# Tuning a minibinder against a DUF4440 protein

Our target is a DUF4440 domain-containing protein from Actinomycetes, or possibly one domain of it. The site we are looking at spans a helical stretch, several strands and the loops beside them.

Here is the target: MEDVKQVVRDSDRHQDNPDGFADLLADDANLVNIAGRRLRGREVIRATYRKAMATPLGQVRTRIEIHDAWLVLPDTAVVVATKHVSDERDGTNVPLPEQGAVTFVLTKQNGTWLIASIQTTPIK

And here is our starting binder, 64 residues long: MLKLTKEDKDYVDAVADYAFAQLNQKFTNKNLRDIAEALGLEKKEDSVREYFAEKYGDYYDPEN

The predicted pose of the binder on its target:
């Protein structure tokens, strides 16, 4: 399970690196955000993240706290985590949600674990 | 005032989708001003704000 958890940690580490983040995704990955909007496909997600990096929001940092990870099938894993958001942007303080509950579904493809779906729920 | 093009809207939408996915974040007037400036849309800032309020109202939290 450490391999699966490491992919999730790497996704957080690459949060400001659209290519590094997208390379962890399955080709047809699914991402559902707190507004209920869905981004479908690794290249759609990559392009979305690239656009955001051109704005000050690309500078806001998150930290992932993994709570549990398990195999649903030999090549399918689920990871549940809390995402903590901190504003590290210079000179700007904007009220941000402090936490979000995140569920990751990962599939193993050609010996490599990839993120197939990410679902985020805000924590009030 | 000045209208947003389709390309302008696509860019604003992408930034919103990122923030909602990655940052669990609502948008403030300051966020929208900073985004408009970064995207070269300073002269269309009122139109960006109006578009965002209309499309993403539940996730728009004006501070002022």
């Amino acid at each position: 399970m450490e391999d699966v958890k490491q992919v999730v940690r790497d996704s957080d580490r690459h949060q400001d690196n659209p290519d590094g983040f997208a390379d962890l995704l399955a080709d047809d990955a699914n991402l559902v955000n707190i507004a209920g909007r869905r981004l479908r496909g690794r290249e759609v997600i990559r392009a979305t993240y690239r656009k955001a990096m051109a704005t000050p929001l690309g500078q806001v940092r998150t930290r992932i706290e993994i709570h549990d990870a398990w195999l649903v099938l030999p090549d399918t894993a689920v990871v549940v985590a809390t995402k903590h958001v901190s504003d590290e942007r210079d000179g700007t303080n904007v009220p941000l949600p402090e936490q979000g509950a995140v569920t990751f579904v990962l599939t193993k493809q050609n010996g490599t674990w990839l993120i197939a779906s990410i679902q985020t729920t805000p924590i009030k | 005032m000045l209208k947003l093009t389709k390309e302008d809207k696509d860019y604003v939408d992408a930034v919103a989708d990122y923030a909602f996915a990655q940052l669990n974040q609502k948008f403030t007037n300051k966020n929208l001003r900073d985004i408009a400036e970064a995207l070269g849309l300073e002269k269309k800032e009122d139109s960006v704000r109006e578009y965002f309020a209309e499309k993403y109202g539940d996730y728009y939290d004006p501070e002022n």

The binder's first helix supplies much of the interface. Its D17 forms a salt bridge with target R37, its Y18 lies against target Y49, A52 and M53, and its F20 shares a backbone hydrogen bond with target I34. The second helix covers target T55 through L57, while the third reaches target R37.

Every structure here, and every verdict on whether binding rises, falls or holds, comes from computation rather than measurement. Each step starts from the best design so far, and substitutions always refer to the binder.

## 1. T28W/Y59M

Introduce T28W/Y59M and what you get is essentially no shift in predicted binding. Both positions sit in loops. The tryptophan only grazes target L57, while methionine stays against target I34 and A35 but gives up tyrosine's hydrogen bond to the I34 backbone. That bond may be dispensable, though contacts shifting elsewhere could compensate. We keep the starting design.

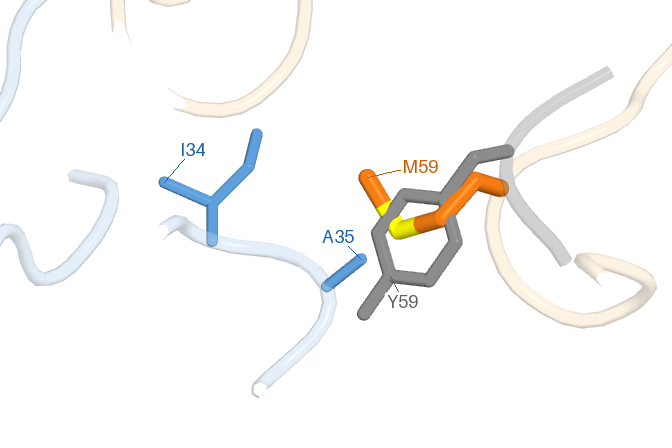
Here is Y59M beside target I34 and A35, with the old side chain gray, the new one orange and target residues blue. Each close-up shows one of several predicted models, with close polar atoms joined by dashes; a bond that most other predictions lack is treated as absent in the text.

## 2. N24D/D34M

Relative to the best design so far, N24D/D34M seems to disfavor complex formation in the model. Beforehand, the binder's loop residue N24 touches target G100, and its second-helix D34 touches target P56. The variant cannot be placed reliably, so we cannot say which substitution hurts. We keep neither.

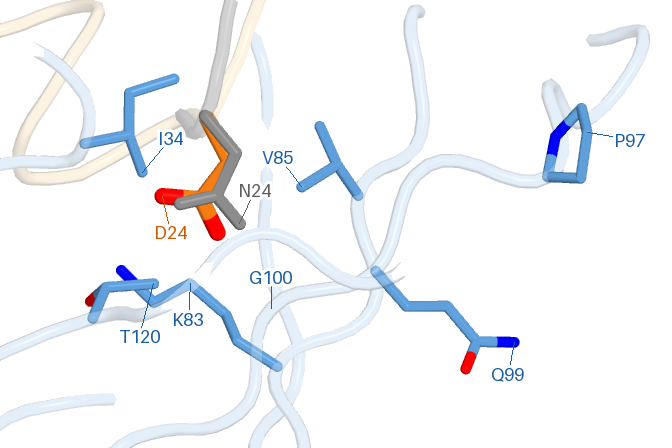
N24D appears among target residues including Q99, G100 and T120.

## 3. Y18L/L23S

The Y18L/L23S complex is predicted to hold together far less tightly than the best design so far. Leucine removes the ring facing target Y49, A52 and M53, and serine removes a nonpolar loop side chain from target L57 and V60. Lost hydrophobic contact is plausible, but we have no dependable structure to check.

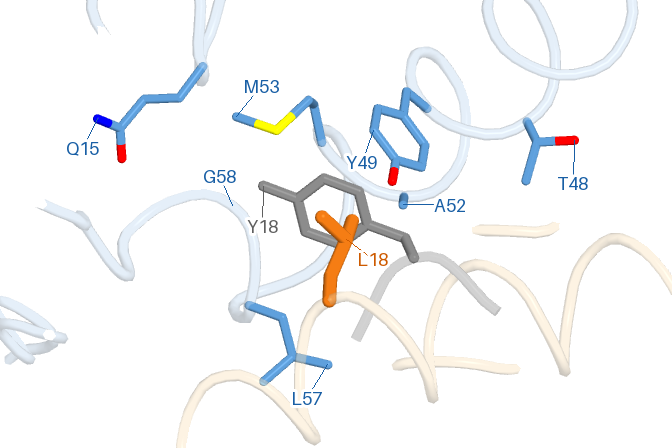
Y18L is shown with target Y49, A52, M53 and their neighbors.

## 4. D17L/Y59F

Against the target, D17L/Y59F is expected to perform far worse than the best design so far. Leucine cannot form the salt bridge to target R37, and phenylalanine lacks the hydroxyl for bonding to the backbone of target I34. Either loss could matter, and the variant's position on the target is uncertain.

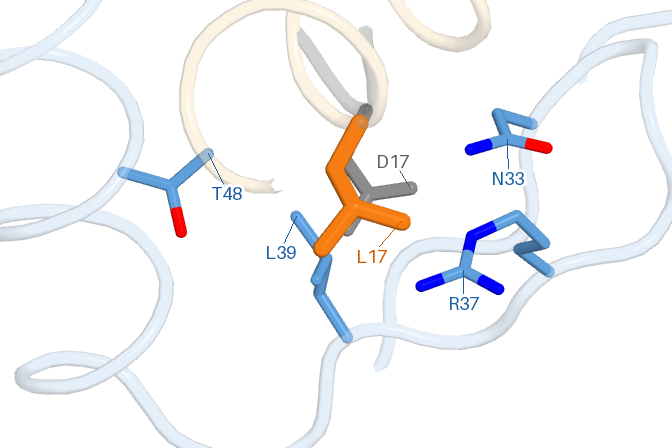
D17L is laid onto the earlier design's pose, near target N33, R37, L39 and T48.

## 5. N31W

Introduce N31W and computed binding stays about where it was. On the second helix, asparagine only brushes target L57, whereas tryptophan reaches across target P56, L57, V60, R89 and N93. You might expect all that extra contact to pay, and the contacts do not tell us why it doesn't. We stay with the starting design.

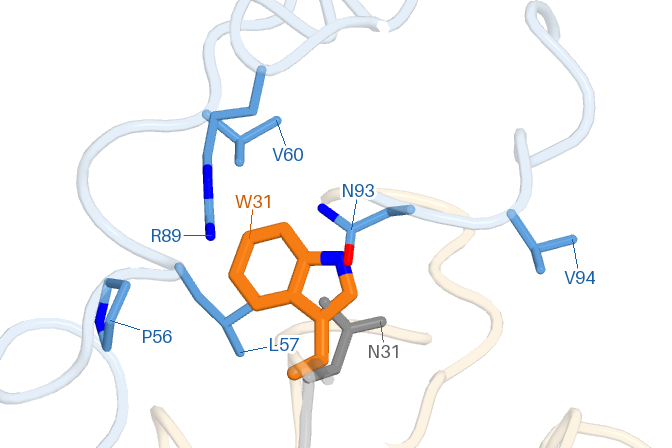
N31W is drawn with target P56, L57, V60, R89, N93 and V94.

## 6. L39F

Compared with the best design so far, L39F is predicted to favor complex formation strongly. Leucine at this second-helix position touches only target T55. Phenylalanine keeps that contact and adds target K51 and A54, while binder N31 settles against target L57. The broad ring probably covers the nonpolar parts of this target helix more fully. We carry L39F forward.

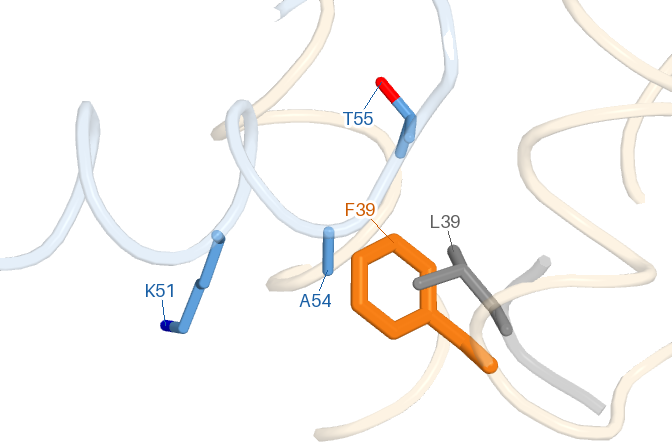
L39F faces target K51, A54 and T55.

## 7. D17N

The modelled complex with D17N is much weaker than with the best design so far. The aspartate hydrogen-bonds to target N33, rests against target L39 and pairs with target R37. Asparagine has nearly the same shape without the charge, which points toward the salt bridge, although no trustworthy bound arrangement emerges.

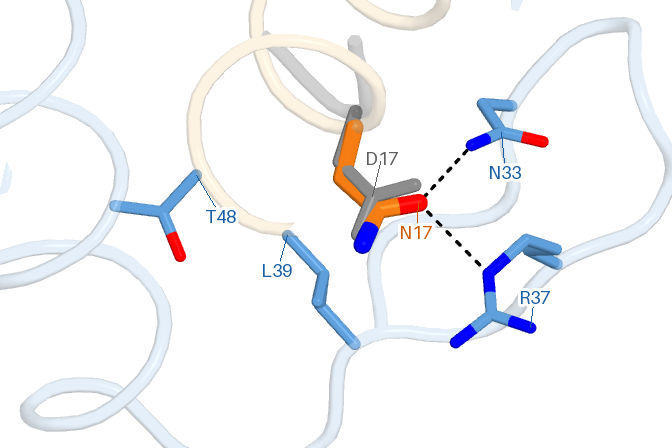
D17N is shown beside target N33, R37, L39 and T48.

## 8. E50F

Against the target, E50F performs on par with the best design so far, by prediction. Neither glutamate nor phenylalanine makes lasting contact with the target from this third-helix position, which probably explains the indifference. We keep the glutamate.

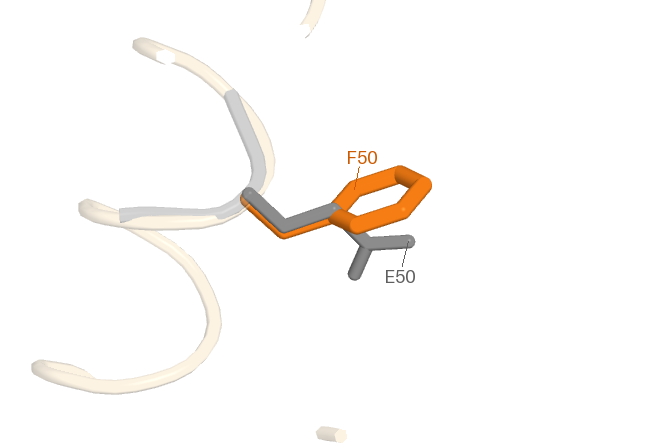
E50F has no target residue close enough to draw.

## 9. D17T

Introduce D17T and what you get is a large decline in predicted binding. Threonine touches target L39 and T48 and makes a backbone hydrogen bond to target N33, but the salt bridge to target R37 is gone. Binder Q22 also loses its hydrogen bond to target K83. Again, a neutral side chain seems a poor replacement for the charge.

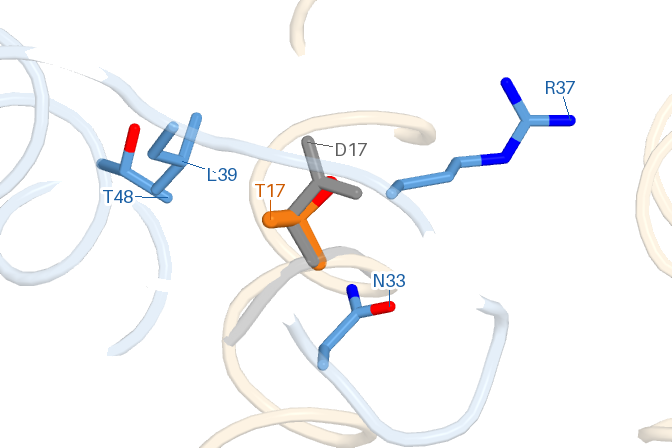
D17T sits near target N33, R37, L39 and T48.

## 10. K30A

Relative to the best design so far, K30A appears to disfavor the computed complex. This second-helix lysine only skims target N93, and alanine makes no steady contact. The hydrogen bond from binder Q22 to target K83 disappears too, but the local contacts offer little explanation. Lysine stays.

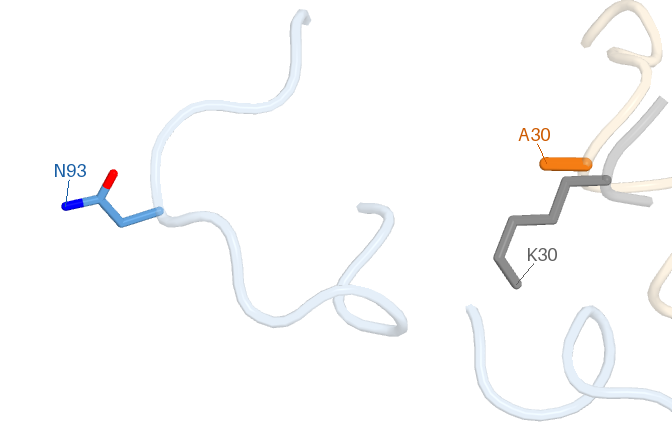
K30A is pictured with target N93.

## 11. D34V/Y56D

The D34V/Y56D variant is predicted to bind far less tightly than the best design so far. Valine still touches target P56, and the new third-helix aspartate trades tyrosine's packing against target R37 for a salt bridge. Elsewhere, binder F39 loses target K51, binder N31 loses target L57, and binder Q22 loses its bond to target K83. Those losses may outweigh the new charge pair, but we cannot separate the substitutions.

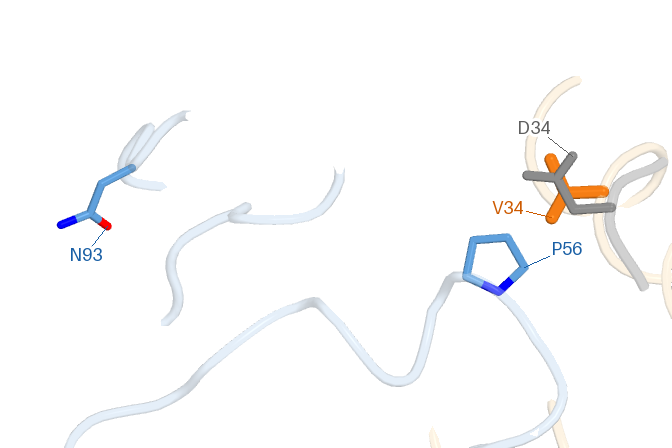
D34V appears beside target P56 and N93.

## 12. Y18V/Y59M

Against the target, Y18V/Y59M fares far worse in the model than the best design so far, and its placement is unresolved. Y59M was tolerated in step 1, albeit in different company. Suspicion therefore falls on valine, probably too short to replace tyrosine against target Y49, A52 and M53.

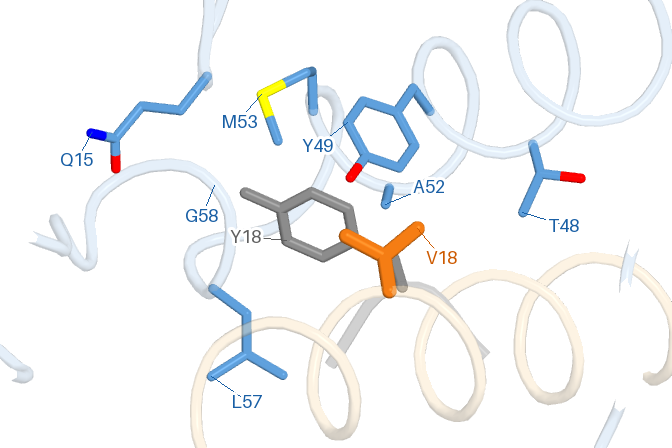
Y18V is drawn among target residues including Y49, A52 and M53.

## 13. D34E/F39L

Introduce D34E/F39L and predicted binding drops steeply. Glutamate keeps only a glancing contact with target P56, and leucine retreats to target T55, giving up K51 and A54. That mirrors step 6 and supports the value of the ring, though D34E may share the blame.

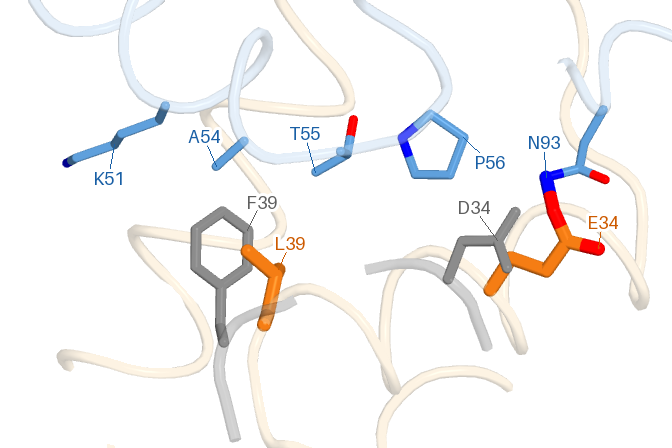
F39L and D34E are shown with target K51, A54, T55, P56 and N93.

## 14. Y18H

Next to the best design so far, Y18H is computed to disfavor complex formation heavily. Histidine still meets target Y49, A52 and M53, while binder N24 slips off target Q99. The neighbors at the substituted position are unchanged, so we can only infer that a smaller, more polar ring suits them less well.

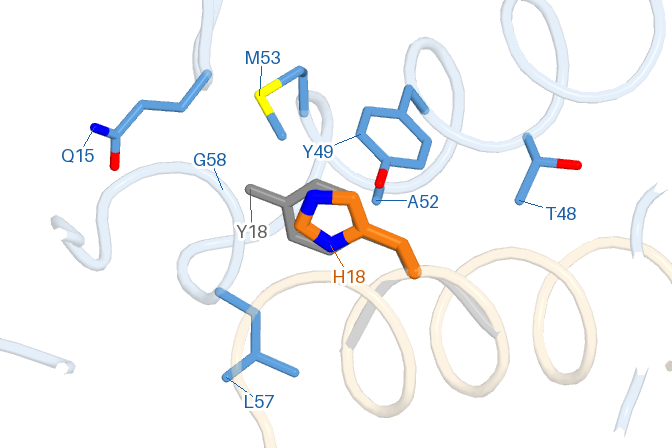
Y18H is seen with target Q15, Y49, A52, M53 and nearby residues.

## 15. Y18F

The Y18F complex is expected to be much looser than that of the best design so far. Phenylalanine retains target Y49, A52 and M53 and even adds G58, while binder N24 again loses target Q99. All we have removed is a hydroxyl, so that group appears to matter, though these contacts do not show why.

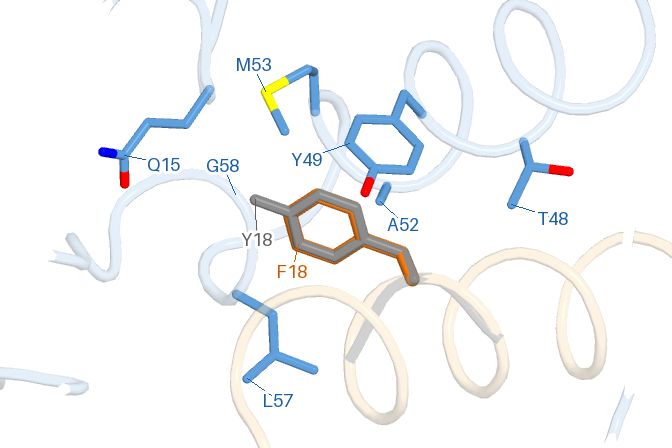
Y18F lies among target residues including Q15, Y49, M53 and G58.

## 16. D17S

Against the target, D17S is predicted to perform far worse than the best design so far. We get no reliable picture of this complex, but serine is short and neutral and cannot form the salt bridge to target R37. Missing charge is the likely thread through every replacement here.

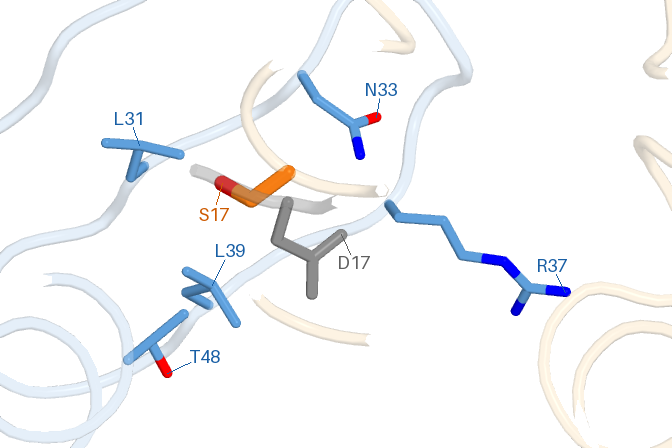
D17S is drawn with target L31, N33, R37, L39 and T48.

## 17. L23N/N24S

Introduce L23N/N24S and what you get is an improvement in predicted binding. Where leucine lay against target L57 and V60, binder N23 meets target I34 and T120 and hydrogen-bonds to the backbone of target Q99. Binder S24 gives up asparagine's contact with target Q99 and lightly brushes target I34 and E98.

Meanwhile, binder Y18 gains a hydrogen bond to the backbone of target Q15, though binder Q22 loses one to target T62. The loop seems to find a better polar fit against the strands. The credit belongs to the pair, and we keep both.

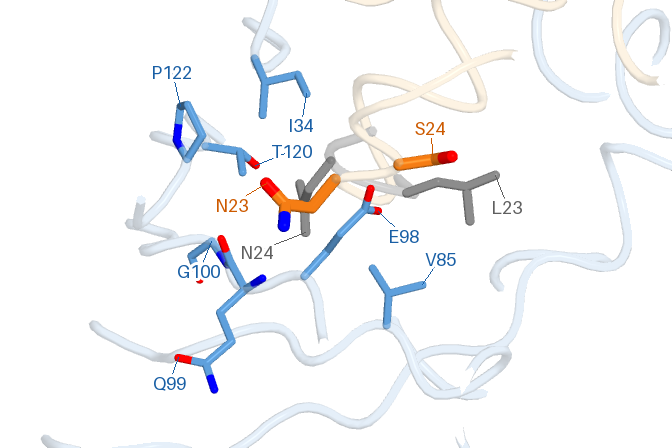
L23N and N24S appear with target residues including I34, E98, Q99 and T120.

## What this target wants

The best design overall is L39F/L23N/N24S, predicted to bind far better than the start, with a confidently modelled interface.

Here is its sequence: MLKLTKEDKDYVDAVADYAFAQNSQKFTNKNLRDIAEAFGLEKKEDSVREYFAEKYGDYYDPEN

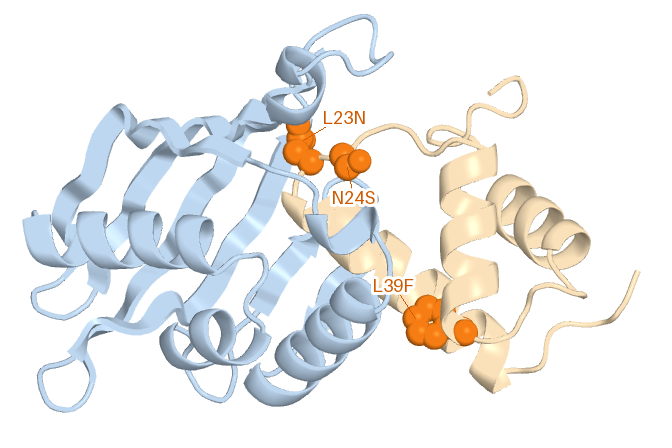
The whole final complex has the target in pale blue, the binder in pale orange and the L23N, N24S and L39F side chains as orange spheres.

So what should you take away? On the binder's first helix, the predictions favor aspartate at position 17, opposite target R37, and tyrosine at 18, against target Y49, A52 and M53. On the second helix, they favor phenylalanine over leucine at 39, covering target K51, A54 and T55, and lysine over alanine at 30, for less obvious reasons. In the loop between, they favor the small polar pair N23 and S24, with the asparagine bonding to the target's backbone.

They argue against neutral side chains at binder position 17 and against replacing the tyrosine at 18, even with phenylalanine. Extra bulk at binder positions 31 and 50 earns nothing, and a new salt bridge from position 56 does not rescue the variant that carries it. What the predictions reward is a charge, a tyrosine, a nonpolar ring and a polar loop, each matched to its own patch of the target.